# Side-chain replacements in a nanobody against methylphosphotriester-DNA--protein-cysteine S-methyltransferase

A protein surface made largely of polar, charged loops is a difficult partner, because a binder must displace water from it and compensate for the hydrogen bonds lost. Such a site, on a bacterial methylphosphotriester-DNA--protein-cysteine S-methyltransferase (possibly a single domain of the protein), was the target for a 121-residue nanobody. All structures and binding outcomes described here were computed, and none came from an assay.

Target sequence: MIQNERIIDEYYKMLVEKNSKYEGIFFVGVKTTGIFCRPTCPAKKPKKENCEFFQTAKEATLASYRPCKRCQPVNYSPLS

Starting nanobody: QVQLQESGGGLVQPGGSLRLSCAASGRTSSINAMSWFRQAPGKEREFVATANWRNGRTFYADSVQGRFTVSRDNAKNTVYLQMNSLKPEDTAVYYCAITLLDSGYYEYDYWGQGTQVTVSS

Computed backbone of the complex, before any changes:
Amino acid sequence: MIQNERIIDEYYKMLVEKNSKYEGIFFVGVKTTGIFCRPTCPAKKPKKENCEFFQTAKEATLASYRPCKRCQPVNYSPLS
Amino acid sequence: QVQLQESGGGLVQPGGSLRLSCAASGRTSSINAMSWFRQAPGKEREFVATANWRNGRTFYADSVQGRFTVSRDNAKNTVYLQMNSLKPEDTAVYYCAITLLDSGYYEYDYWGQGTQVTVSS
Repeated sequence: MIQNERIIDEYYKMLVEKNSKYEGIFFVGVKTTGIFCRPTCPAKKPKKENCEFFQTAKEATLASYRPCKRCQPVNYSPLS
Repeated sequence: QVQLQESGGGLVQPGGSLRLSCAASGRTSSINAMSWFRQAPGKEREFVATANWRNGRTFYADSVQGRFTVSRDNAKNTVYLQMNSLKPEDTAVYYCAITLLDSGYYEYDYWGQGTQVTVSS
């Protein structure tokens, strides 16, 4: 789990912007729903205080987040 | 299919307490999280509290931190909201919402019908 505040601020900004350059760079766990997503998930973005950030989908899964079925962050490839 | 039934709302004086309940029924074998939201007239629905069913973590909105407590009864598939030190600004319809392990998107899978909480002298 990402704990550096400056990196968290950067990743949240990129999540809000749905910046595709960050695909595979981070995953967002939404504390309120217990779901994790890719940076470009088309669903409504969560509030910053409700986010945790992970470098891999495996980390998010081990932290008890389930994968979002809309953006399907497990096994995603940016080149596909 | 899951149905959510809220209860425990009512009229209470400022400083008082209420305990809300939300029971999940139907296909409830794989609850991921259950949450409370509220909506006052003319305002957007806002997050209040959540209980993660898998790891037991709880989260609260800043406006209720320290006054409200969310808890769960796994055997009854029920989430509770203990509301203490109630203020007039807590007046709203309170909704229960759920995410399931085997369904859903980024958003909640099902919502309850709501229960009215009114804090007034």

Residues were numbered sequentially along each chain rather than by an antibody convention. Each mutant was made from, and compared with, the working design, meaning the best sequence up to that point.

## D to G at position 102

The starting design could not be placed reliably on the target, so its CDR3 residue D102 had no assignable contacts. Replacement with G was predicted to weaken binding. The mutant's placement was also uncertain, leaving no structural explanation.

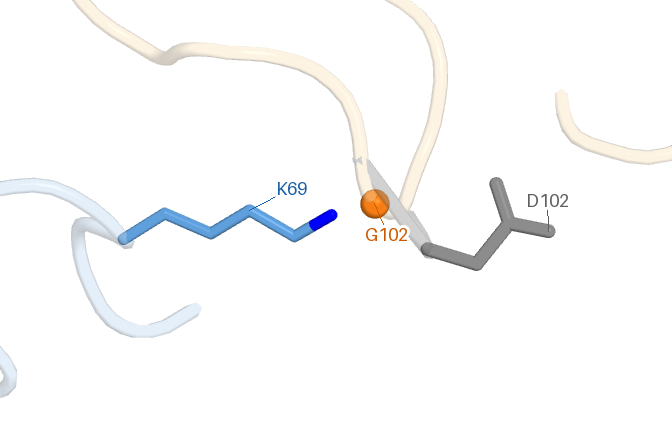
D to G at position 102 near target K69, with the old side chain gray, the new one orange and target residues blue. The close-ups each come from a single predicted structure, whose polar contacts are dashed; the text goes by what most predictions agree on, which may be fewer bonds.

## Y to D at position 108

Binder Y108, also in CDR3, likewise had no established partner. The D mutant behaved in the model as a compromised binder. Its position remained unresolved, so the cost of exchanging an aromatic ring for a carboxylate could not be traced to a contact.

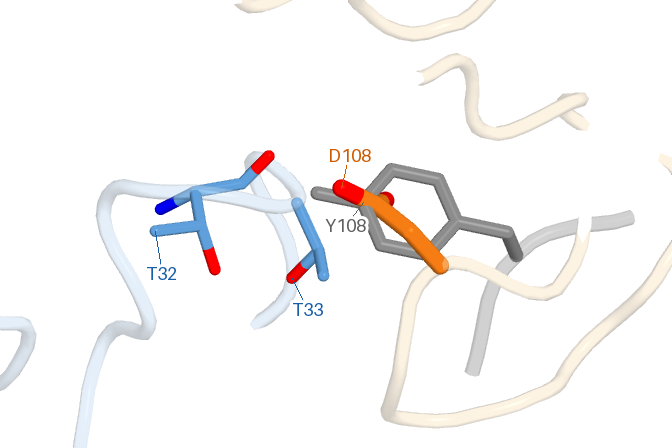
Y to D at position 108, with target T32 and T33.

## F to V at position 59

The contacts of binder F59, in CDR2, were still undefined. With the smaller, nonpolar V, the nanobody was a predicted hit comparable to the working design. It too lacked a reliable placement, and F was retained.

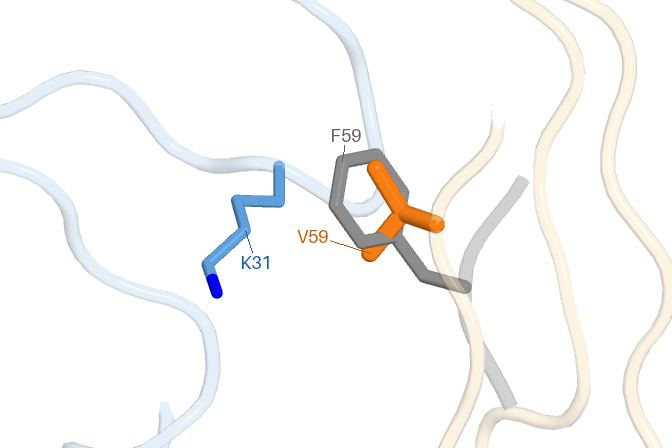
F to V at position 59, with target K31.

## S to G at position 103

Binder S103 lay in the same unplaced CDR3. With G there, the nanobody was expected to bind more tightly, and this mutant became the working design. A binding arrangement now emerged, in which G103 only grazed target R66 and K69. Glycine may have allowed a loop conformation that serine disfavored.

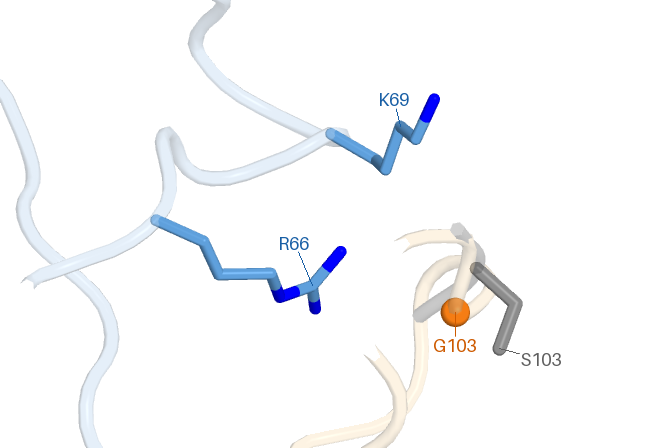
S to G at position 103, with target R66 and K69.

## R to G at position 57

Binder R57, in CDR2, formed a salt bridge with target E52. The G mutant looked like a worse binder in the prediction. G57 made no lasting contact, and binder N55 lost its hydrogen bond to the target A63 backbone. New packing of binder F59 against target T32 and N50 apparently did not compensate for the missing charge pair.

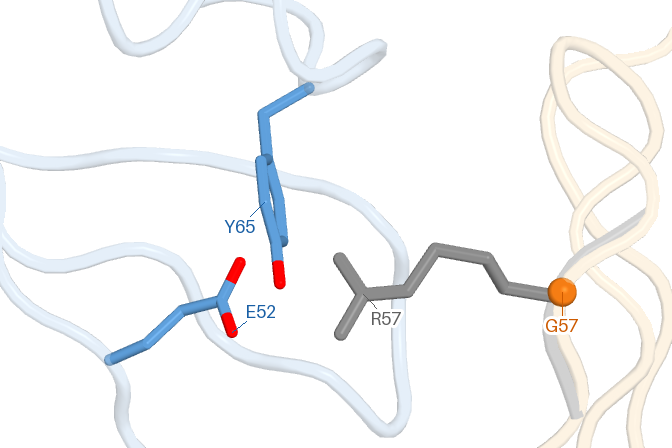
R to G at position 57, with target E52 and Y65.

## Y to K at position 106

Binder Y106, in CDR3, had no persistent contact with the target. Replacement with K improved predicted binding and was carried forward. K106 did not engage the target either, but binder R54 gained a hydrogen bond to the target Y65 backbone, and binder Y108 settled against target T32. The benefit was probably indirect, perhaps arising from loop positioning.

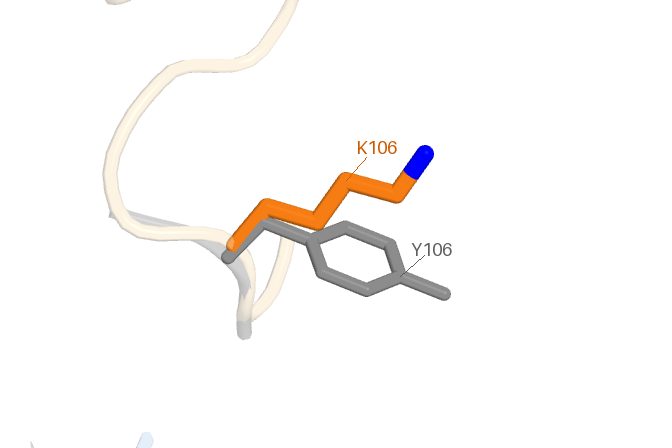
Y to K at position 106, with no target residue close enough to be drawn.

## N to F at position 32

Binder N32, in CDR1, hydrogen-bonded to the backbone of target T33 and G34 and rested against target R66. The F mutant behaved computationally as a severely compromised binder. It could no longer be placed reliably, probably because a phenyl ring is bulkier than the amide and cannot reproduce its hydrogen bonds.

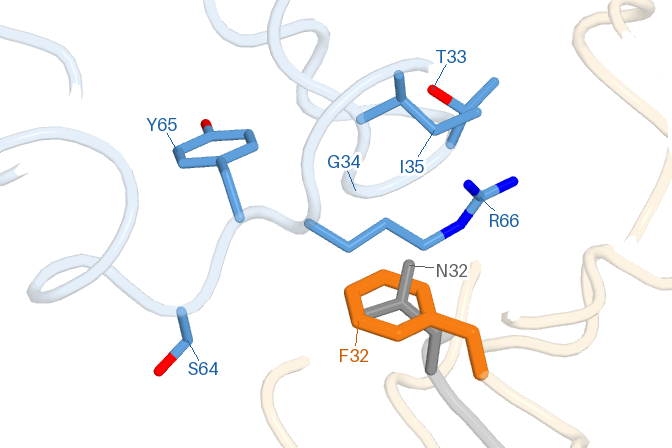
N to F at position 32, with target T33, G34, I35, S64, Y65 and R66.

## Y to S at position 105

Binder Y105, in CDR3, lay against target K69 and R70. The S mutant was modelled as a comparable hit and was not adopted. S105 still touched target R70, while binder N55 lost its hydrogen bond to target S64 and binder Y108 its packing against target T32. Neither these contacts nor the ring seemed essential.

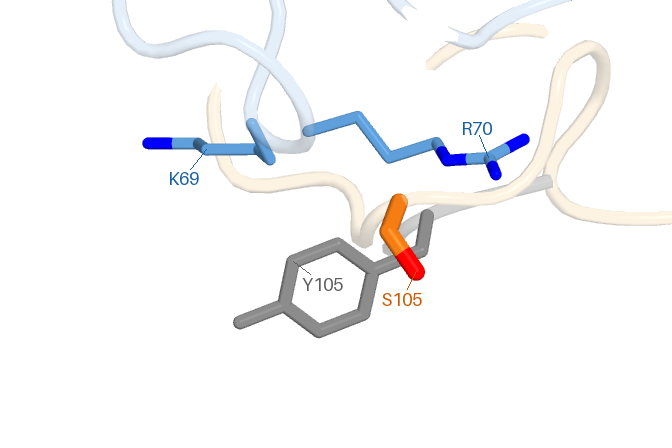
Y to S at position 105, with target K69 and R70.

## T to D at position 99

Binder T99, in CDR3, pressed against target T33 and hydrogen-bonded to its backbone. With D there, the nanobody was expected to bind far less tightly. No dependable arrangement survived. Aspartate lacks threonine's hydroxyl donor and methyl group, and its charge was probably costly to bury.

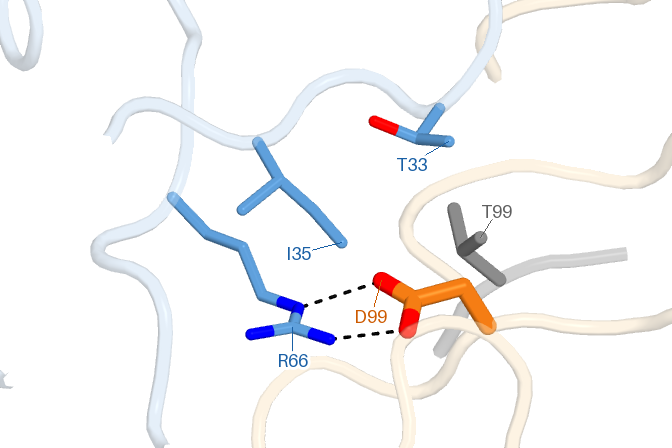
T to D at position 99, with target T33, I35 and R66.

## G to A at position 104

Binder G104, in CDR3, made only glancing contact with target R66 and K69. The A mutant looked like a much worse binder in the model. Its backbone gained a hydrogen bond to target R66, while binder R54 lost its bond to the target Y65 backbone. This exchange hardly explained so large a change, and the loop may have needed glycine's conformational freedom.

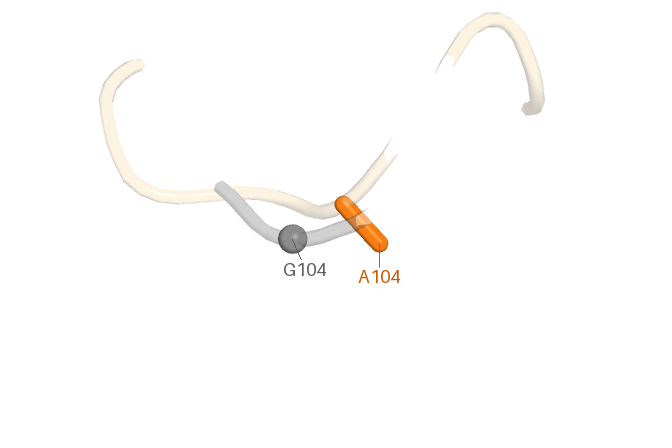
G to A at position 104, with no target residue close enough to be drawn.

## L to Y at position 101

Binder L101, in CDR3, brushed target R66 and K69. Replacement with Y greatly weakened predicted binding. Y101 touched the same residues just as lightly, so the contacts offered no explanation, although the larger ring may have disturbed the loop.

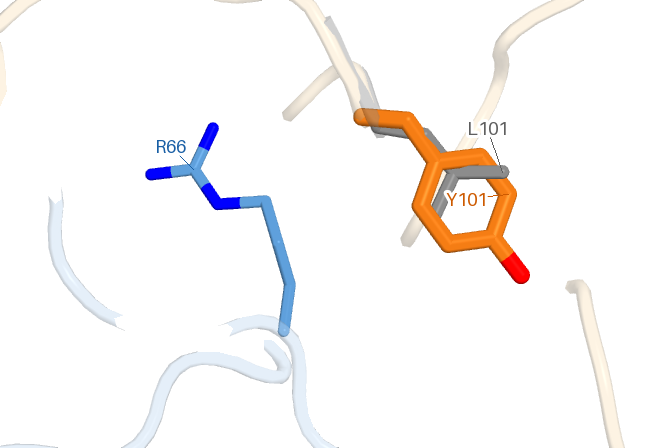
L to Y at position 101, with target R66.

## N to S at position 55

Binder N55, in CDR2, lay against target S64 and hydrogen-bonded to it and to the target A63 backbone. The S mutant behaved as an improved binder in the prediction and became the working design. Yet S55 only skimmed target S64, and binder R54 lost its bond to the target Y65 backbone. The contacts did not account for the gain, though a shorter side chain may have let CDR2 sit more comfortably.

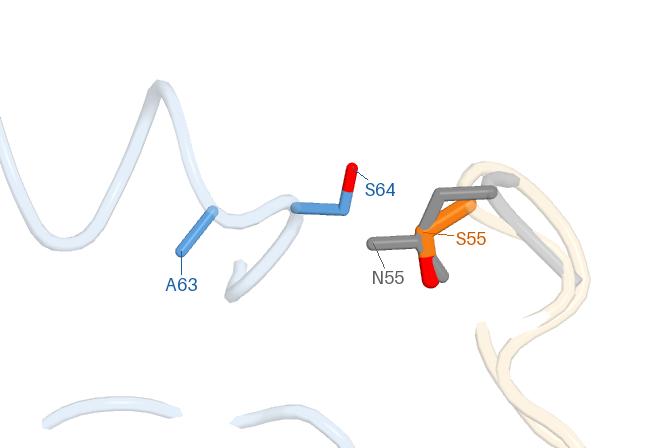
N to S at position 55, with target A63 and S64.

## T to D at position 50

Binder T50, in CDR2, sat against target T32 and hydrogen-bonded to its backbone. The nanobody with D was a far weaker predicted hit. Its placement became uncertain, as had happened at position 99, suggesting that this target loop accommodated a neutral hydroxyl much better than a carboxylate.

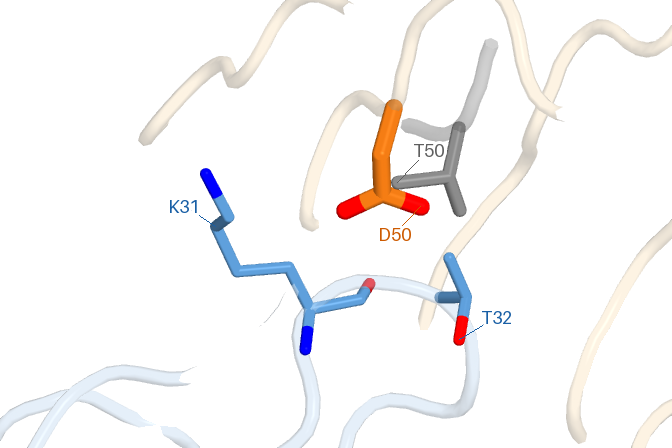
T to D at position 50, with target K31 and T32.

## S to L at position 35

Binder S35, in CDR1, also hydrogen-bonded to the target T32 backbone. With L there, the nanobody was expected to bind much less tightly. L35 touched target T32 without the hydrogen bond, and binder T50 lost its packing against that residue. The larger side chain probably crowded its neighbors.

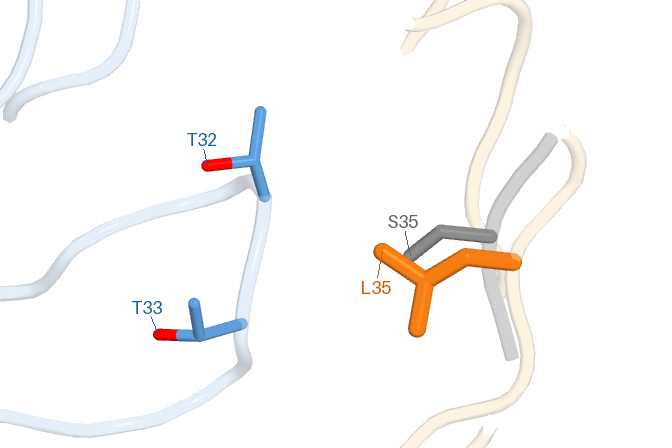
S to L at position 35, with target T32 and T33.

## S to Q at position 35

Binder S35, with its bond to the target T32 backbone, was next replaced with Q. This mutant also looked like a far worse binder in the model. Q35 preserved the hydrogen bond, but binder Y108 lost its own to the same backbone. Together with the L mutant, this suggested that the position required small size, whatever the polarity.

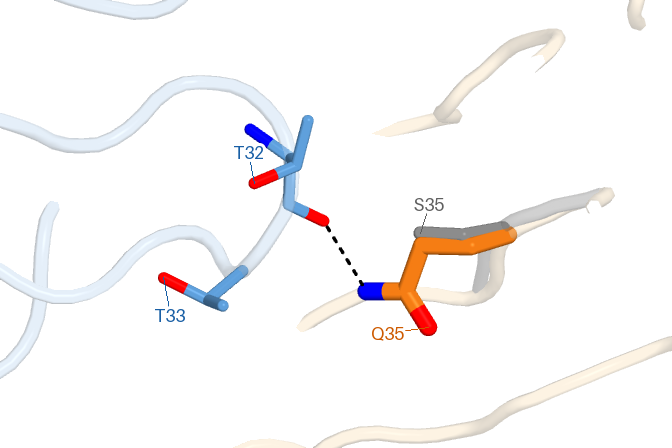
S to Q at position 35, with target T32 and T33.

## Y to D at position 105

Binder Y105 still rested on target K69 and R70. Replacement with D had essentially no effect on predicted binding, and Y was kept. D105 touched both basic residues without forming a salt bridge, while binder Y108 lost its packing against target T32. As with S, the position appeared permissive, perhaps because these long target side chains could adjust.

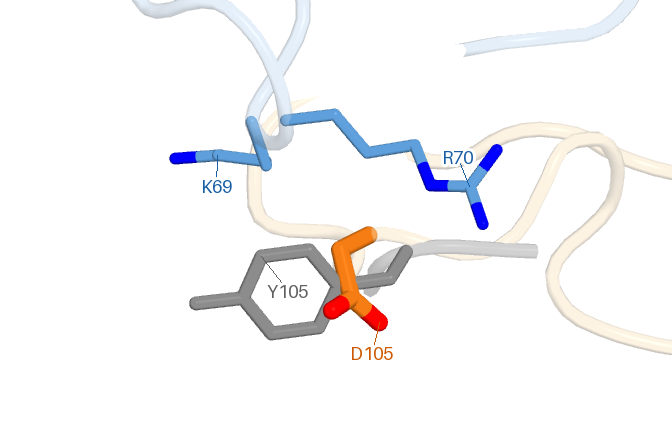
Y to D at position 105, with target K69 and R70.

## F to N at position 59

Binder F59 now lay against target K31. The N mutant behaved in the prediction as a badly compromised binder. N59 kept that contact and added a hydrogen bond to target N50. A nonpolar side chain may have better suited the aliphatic stem of the lysine. The earlier tolerance of V was consistent with this, although that comparison involved poorly placed designs.

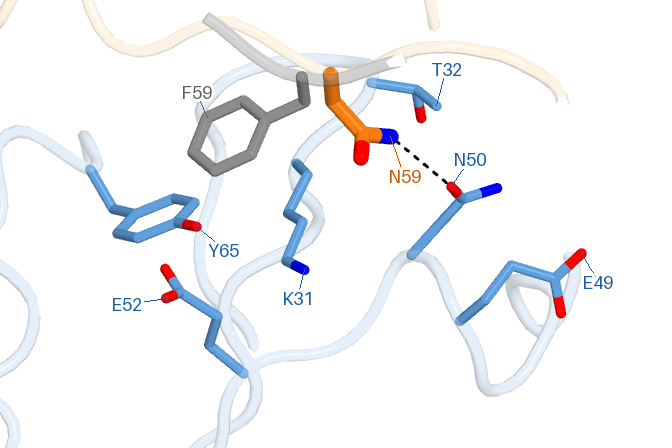
F to N at position 59, with target K31, T32, E49, N50, E52 and Y65.

## The resulting design

The best design overall combined S to G at position 103, Y to K at position 106 and N to S at position 55. It was predicted to bind far better than the starting nanobody, with moderate confidence in the interface.

Final nanobody: QVQLQESGGGLVQPGGSLRLSCAASGRTSSINAMSWFRQAPGKEREFVATANWRSGRTFYADSVQGRFTVSRDNAKNTVYLQMNSLKPEDTAVYYCAITLLDGGYKEYDYWGQGTQVTVSS

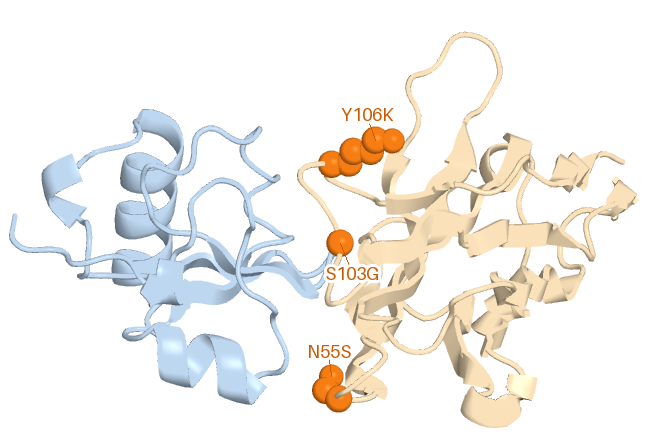
The final complex, with the target pale blue, the binder pale orange and the side chains that differ from the start as orange spheres.

## What the target asked of a binder

The predictions favored compact, neutral hydrogen-bonding side chains facing the backbone of target T32 to G34, supplied by binder N32, S35, T50 and T99. Binder Y108 added a hydrogen bond and packing there, and framework F47 lay against target T32. Around this core, the models favored a positive charge at binder position 57 opposite target E52, and a nonpolar side chain at 59 against target K31. Binder N52 and R54 bonded to the target S64 backbone, and the backbone of binder L100 to target R66, although these positions were never varied.

At the margins, the predictions favored binder L101, G103, G104, K106 and S55, despite their scant contact with the target, while position 105 accepted Y, S or D. They disfavored bulk at binder positions 32 and 35, carboxylates at 50 and 99 and, on weaker structural evidence, D at 108 and G at 102. They also gave no reason to pursue hydrogen bonds for their own sake, since mutants that gained one at position 59 or 104 were predicted to bind much more weakly.